A histidine, the second of an adjacent pair, lies midway along one strand of a site built from strands, loops and helices. The target is the glycerol-3-phosphate responsive antiterminator of Enterobacteriaceae, and its partner is a 94-residue minibinder.

Target sequence: MPLLHLLRQNPVIAAVKDNASLQLAIDSECQFISVLYGNICTISNIVKKIKNAGKYAFIHVDLLEGASNKEVVIQFLKLVTEADGIISTKASMLKAARAEVFFCIHHLFIVDSISFHNIDK

Starting binder: MSEEDYEAEIFIAFIDPKGTLMRVPSEDEEAIERFIEEVEEYGYRLAAYVEDEREEVLYMIEIPRVARTRRQARRYVRILERAARELIRRLAAQ

In silico complex, binder last:
């Protein structure tokens, strides 16, 4: 079943910023957890907790401490985690994530009147 | 490809102070109004989601300000719907 279809059926996403909120999200009925914290040393264990709970894990790669702003970080995450998807504000990171067969969330901000030039490909 | 040939769903999302995000279809006016009525109690950030099924990509368009009044929340919903429709137009033109 495509992940987009599952998101339509389960519309709540818990965004977690620390271990305490992660545990609350794991203990909840929410099926989708966005990880907004961690570092290259801890991210594998954070994702493992989510996957062991039978839930979907998205990593916000822009917020991952110790991760470079280089596309190789996506290859690292594919090797060391079972994450389902990648969140980024950067099109280049999402292009790399799609090449690694991650589900992709392209995060855009409306500041003043205009953030859409950032989605050019 | 014309806009008529490219079907995309728009969802409005309400993000509480804890970061819990609840999505409703943009056409579900009753659900949207229920969240708007809560805005003065919680303060919500608002976003729109656009799904691109061709590329398996989910676009999230966020206003990075907290809506604290019902009037602000209604204005942000209109802004988000307009931005989401513009994004859909651009995706359909690819």

All structures and binding outcomes here come from computation rather than measurement. Each mutant makes replacements in the working design, the best binder so far, and takes its place only if predicted to improve on it.

## Mutant 1

Is E56G likely to hurt the interaction with the target? No, predicted binding stays about the same. Glu56, on binder strand 4, only grazes target Pro2, Phe103 and Cys104. Glycine is similarly peripheral, so there is probably little to lose.

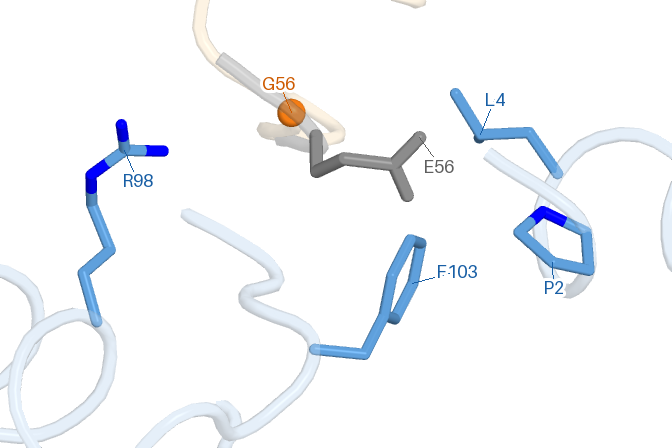
E56G near target Pro2, Leu4, Arg98 and Phe103, with the old side chain gray, the new orange and the target blue. These views use one predicted model apiece and draw its polar contacts as dashes; the text counts only contacts that most of the models share.

## Mutant 2

Would Y49M make a stronger or weaker binder? Far stronger, by prediction, and it is kept. Tyr49 on binder strand 3 rests against target Ile13, which methionine only brushes. Elsewhere, binder Val57 and Ile79 gain contacts with target Cys104 and Ile110, respectively. Removing the rigid ring may let the binder settle better.

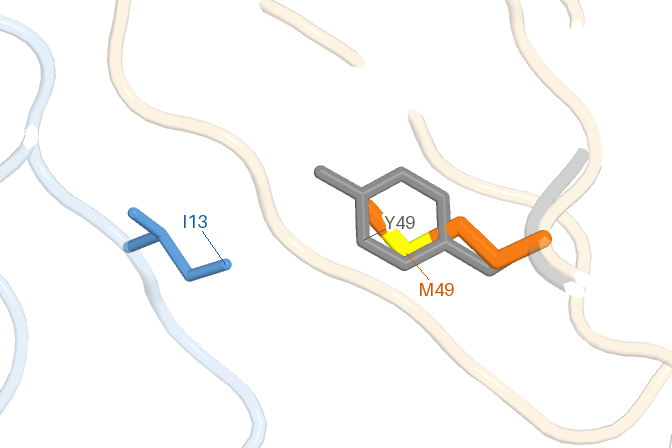
Y49M beside target Ile13.

## Mutant 3

Could L21G/E53D/E56A weaken the interaction? Yes, it is predicted to weaken greatly, leaving no reliable complex. Leu21 on binder strand 2 normally pairs backbones with target Ile13 and packs against it, loop residue Glu53 meets target Leu4 and Arg8, and Glu56 is peripheral. Glycine may loosen the strand and aspartate may fall short of the Arg8 salt bridge, but their effects cannot be separated.

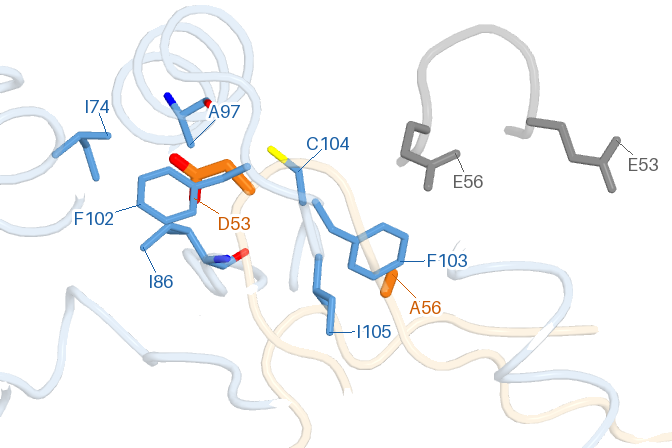
E56A and E53D laid onto the working design's pose, near target Ala97, Phe103, Cys104 and Ile105.

## Mutant 4

Is E62G likely to hurt binding? Yes, the prediction is weaker. Glu62 on binder strand 4 hydrogen-bonds to target His107 and lies against both it and Phe109. Glycine keeps only the backbone bonds to target Leu108 and Ile110, suggesting that the side chain adds something beyond strand pairing.

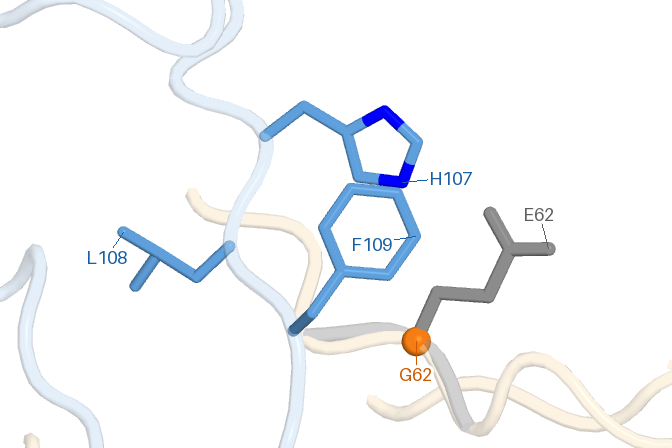
E62G beside target His107, Leu108 and Phe109.

## Mutant 5

Would E56G/M60T/E62F bind more strongly or more weakly? Much more weakly in the model, which finds no dependable placement. All three lie on binder strand 4, where Met60 and Glu62 both touch target His107. Threonine has less reach and phenylalanine cannot supply the side-chain hydrogen bond, so either could contribute.

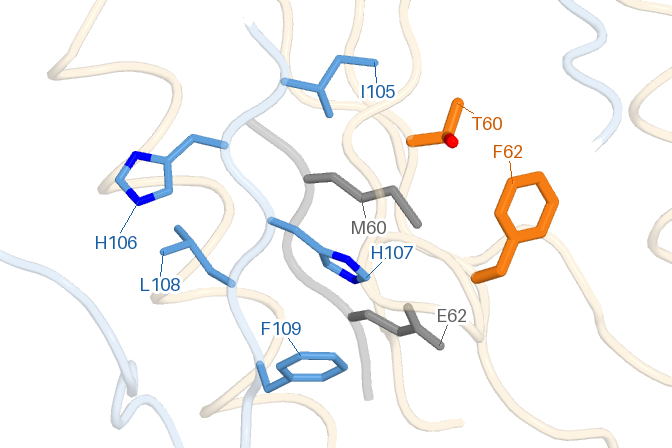
E62F and M60T laid onto the working design's pose, along target Ile105 to Phe109.

## Mutant 6

Could L58K weaken the interaction? Yes, the predicted loss is large, and no convincing complex forms. Leu58 on binder strand 4 nestles among hydrophobic target residues, including Leu4 and Ile105, while its backbone pairs with Cys104 and His106. Burying a charge there is probably costly.

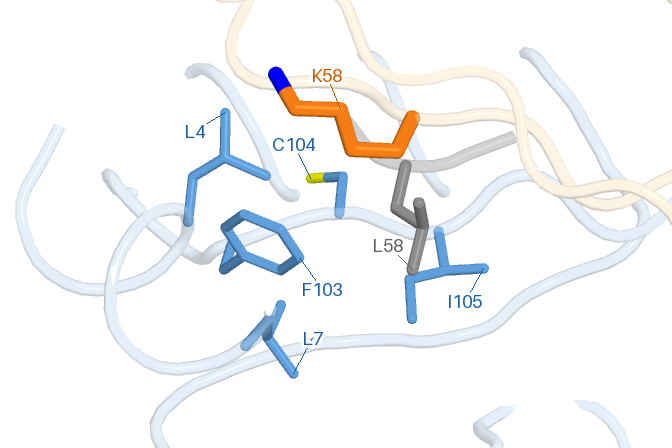
L58K among target Leu4, Leu7, Phe103 and Ile105.

## Mutant 7

Is I79L likely to do harm? No, computed binding is comparable. On binder helix 2, either isomer leans on target Ile110. An added contact between binder Leu87 and target Ile119 brings no evident benefit.

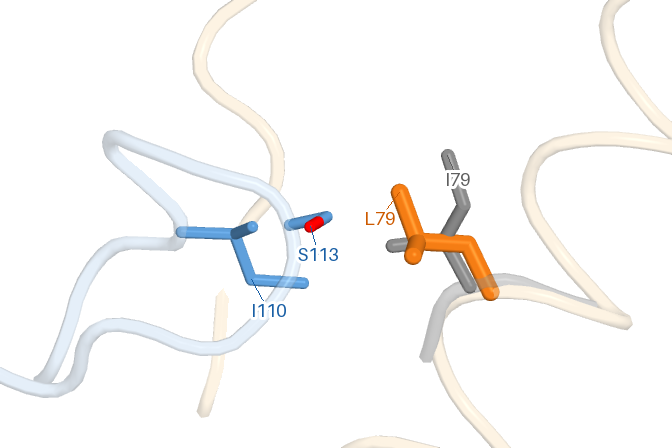
I79L near target Ile110 and Ser113.

## Mutant 8

Would R23L/E56G/R71E make a stronger or weaker binder? Neither, according to the prediction. On binder strand 2, Leu23 retains arginine's contacts with target Leu7 and Pro11. Binder position 56 stays marginal, and position 71 on helix 2 has no steady partner with either charge.

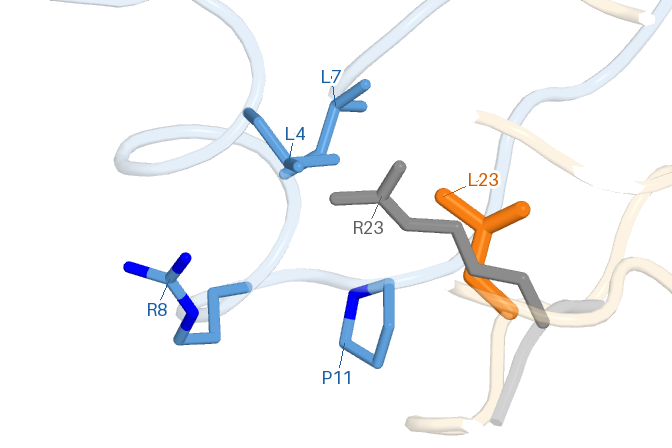
R23L near target Leu4, Leu7, Arg8 and Pro11.

## Mutant 9

Could R23L alone weaken the interaction? Unlikely; it is predicted to strengthen it, and it joins the working design. Leucine keeps the backbone bond to target Pro11, and its packing shifts from Leu7 and Pro11 to Pro11 and Ile13. This nonpolar patch plausibly suits leucine better than arginine. The accompanying replacements in the previous mutant may have masked the gain.

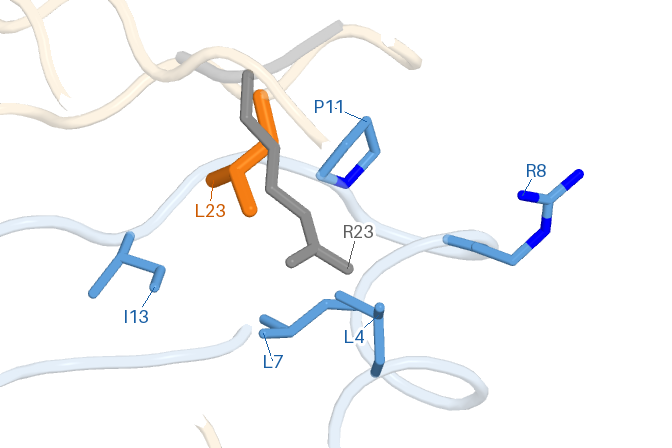
R23L near target Leu7, Pro11 and Ile13.

## Mutant 10

Is E55D/L58I/E62S likely to hurt binding? Yes, severely in the model. Asp55 in a binder loop loses the salt bridge to target Arg98, and Ile58 loses target Ile105. Ser62 still hydrogen-bonds to target His107 but no longer packs against it or Phe109. The backbone pairing survives, which points to side-chain fit without singling out one replacement.

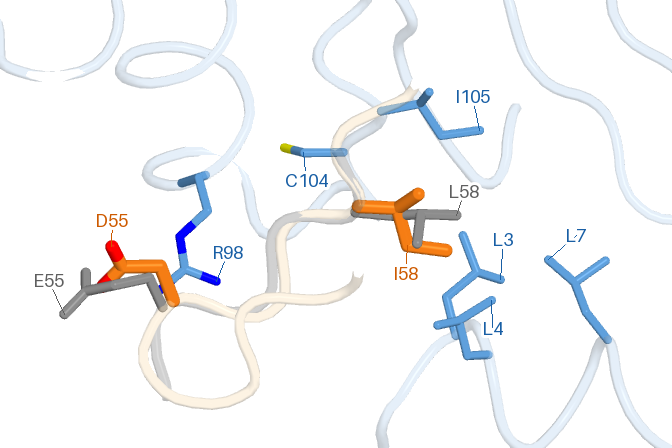
L58I and E55D near target Leu3, Leu4, Arg98 and Ile105.

## Mutant 11

Would T20W/M49I/L87W strengthen or weaken the binder? Neither; expected binding is similar. Trp20 on binder strand 2 reaches target Ala14, Ala15, Ala25 and Cys30, whereas threonine only skims the surface. Binder position 49 stays marginal, and position 87 on helix 2 trades target Phe116 for Leu108. Binder Leu58 loses target Ile105, perhaps cancelling the added packing.

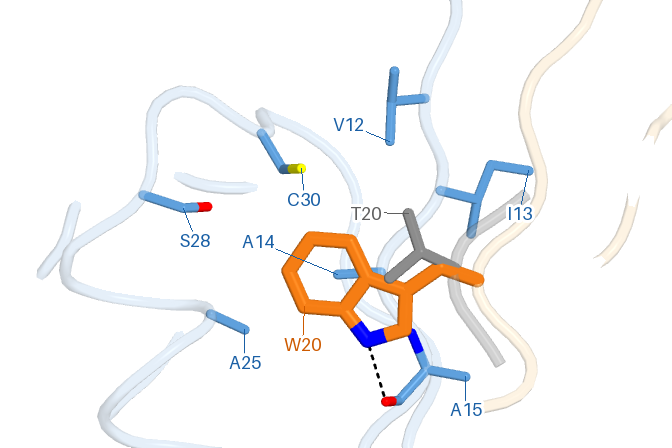
T20W near target Ala14, Ala15, Ala25 and Cys30.

## Mutant 12

Could F11W/P64A/L87P weaken the interaction? Yes, predicted binding falls sharply. The binder shifts, and none of the new residues holds a steady contact. Previously, Phe11 on strand 1 meets target Leu4 and Arg8, loop residue Pro64 meets target Phe109, and Leu87 meets target Phe116. Proline may disrupt helix 2, though it is not tested alone.

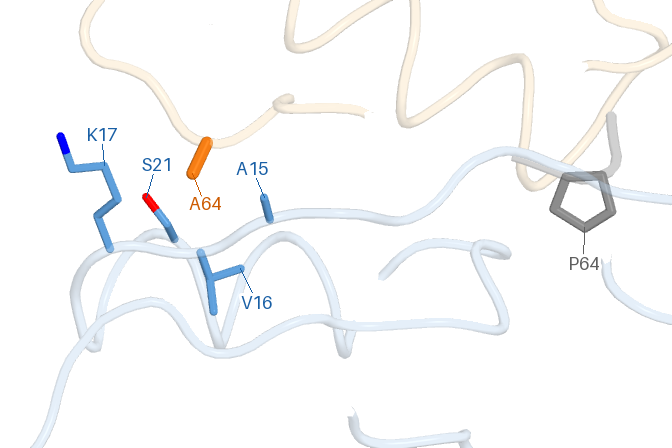
P64A near target Ala15, Val16, Lys17 and Ser21, with the working design laid onto the mutant's pose.

## Mutant 13

Is E9D/Y59S/E62R likely to hurt the interaction? Yes, a large loss is predicted. Asp9 in a binder loop preserves the salt bridge to target Arg8. On strand 4, however, Ser59 scarcely reaches target His106, where tyrosine rests, and Arg62 loses target His107. Either loss could matter.

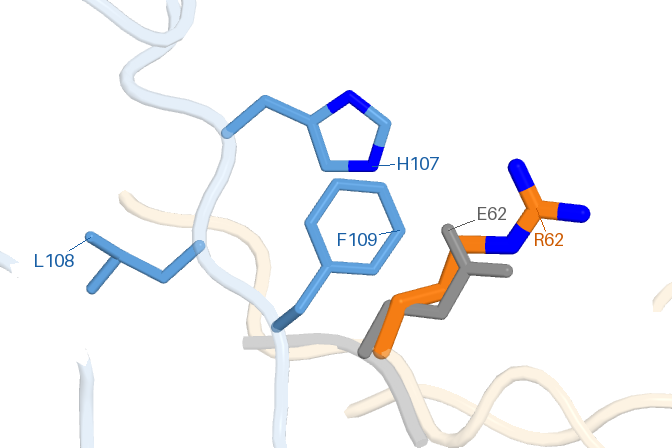
E62R beside target His107, Leu108 and Phe109.

## Mutant 14

Would E62R alone give a stronger or weaker binder? Far weaker, by prediction, so it needs no help from the other two replacements. Arginine keeps the backbone bonds and the contact with target Phe109, but neither packs against nor hydrogen-bonds to His107. Since glycine costs less here, arginine's bulk or positive charge probably adds a penalty.

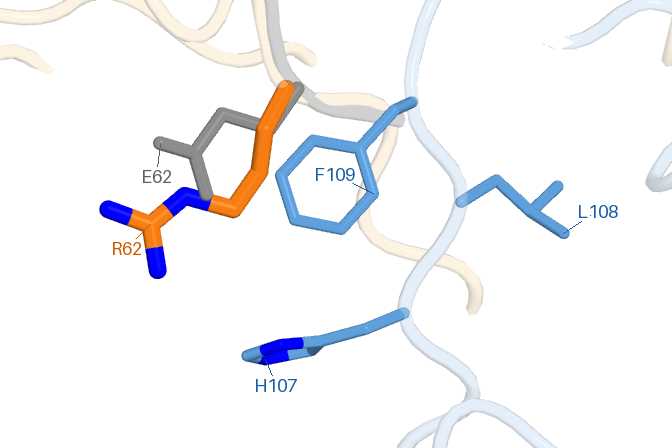
E62R with target His107, Leu108 and Phe109.

## Mutant 15

Could M49Y weaken the interaction? Yes, restoring tyrosine greatly weakens modelled binding. Both side chains merely brush target Ile13, so direct contacts do not explain the result. Binder Glu51 loses its contact with target Pro2 and its bond to the Leu4 backbone, hinting at an indirect effect.

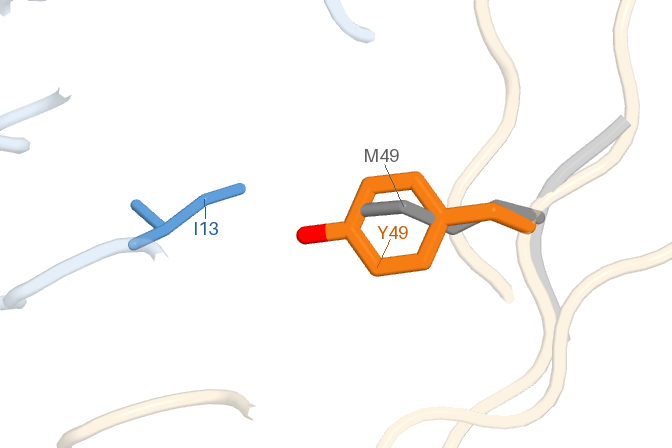
M49Y beside target Ile13.

## Mutant 16

Is F11L/K18D/L21H likely to hurt binding? No, it is predicted to help, and all three are kept. Their own contacts change little: Leu11 meets target Leu4 and Arg8, loop residue Asp18 grazes target Ala15, and His21 pairs with and rests on target Ile13. Nearby, binder Gly19 regains a backbone bond to target Ala15, while binder Glu9 and Leu23 pick up target Leu4 and Leu7. The region may seat better, but no single replacement earns the credit.

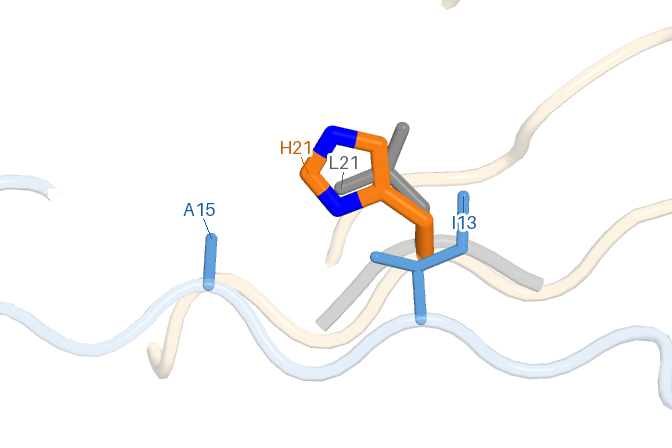
L21H near target Ile13 and Ala15.

## Mutant 17

Would I79F make a stronger or weaker binder? Neither; the prediction is comparable. Binder Ile79 now lies against target Asp112, and phenylalanine reaches Ile110 as well. Binder Ile63 loses that same Ile110, so one contact may simply substitute for another.

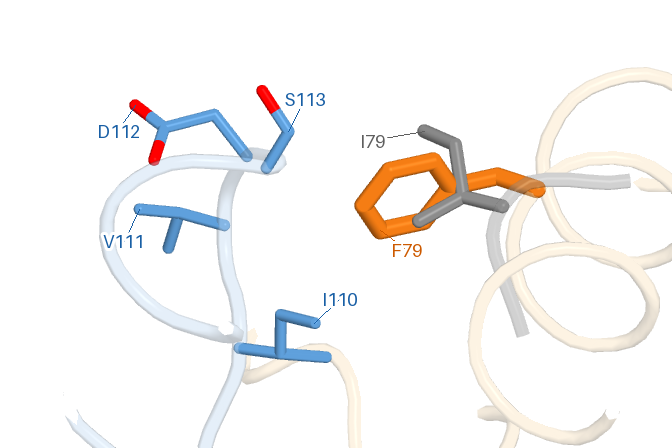
I79F along target Ile110 to Ser113.

## Mutant 18

Could I79V weaken the interaction? Unlikely; it is expected to stay similar. The smaller valine gives up target Asp112 and only skims Ile110, suggesting that little depends on this helix position's contacts.

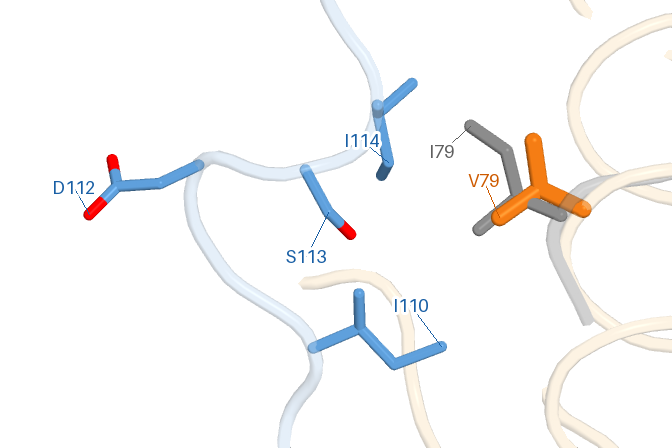
I79V near target Ile110, Asp112, Ser113 and Ile114.

## What the target wants

The best design comes from mutant 16. It carries F11L/K18D/L21H/R23L/Y49M and is predicted to bind far better than the start.

Final binder: MSEEDYEAEILIAFIDPDGTHMLVPSEDEEAIERFIEEVEEYGYRLAAMVEDEREEVLYMIEIPRVARTRRQARRYVRILERAARELIRRLAAQ

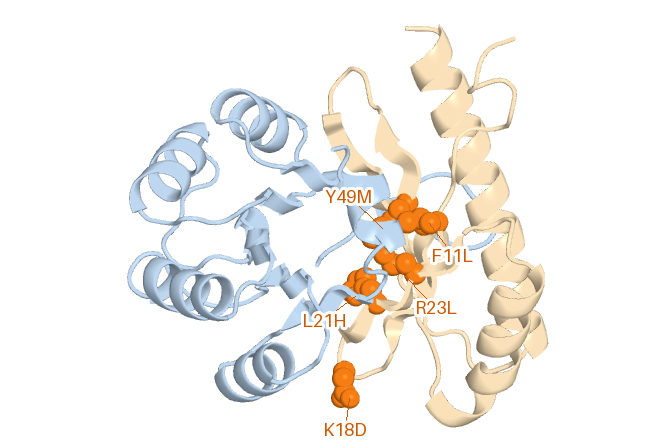
The final complex, with the target pale blue, the binder pale orange and side chains that differ from the start as orange spheres.

The predictions favor a binder that pairs backbones with two stretches of the target: binder positions 58, 60 and 62 along target Cys104 to Ile110, and positions 19, 21 and 23 along target Pro11 to Ala15. They favor leucine at 58 against target Leu3, Leu4 and Ile105, glutamate at 62 to hydrogen-bond to target His107 and pack against it and Phe109, and leucine over arginine at 23. Methionine is strongly preferred to tyrosine at 49 despite little direct contact, and binder Leu11, Asp18 and His21 are supported as a group.

Binder position 56 tolerates glycine, and 79 accepts several hydrophobic side chains without gain. The choices to avoid, as modelled, are lysine at 58, arginine or glycine at 62, and tyrosine at 49. Glycine at 21 and proline at 87 are also suspect, although each appears only alongside other replacements.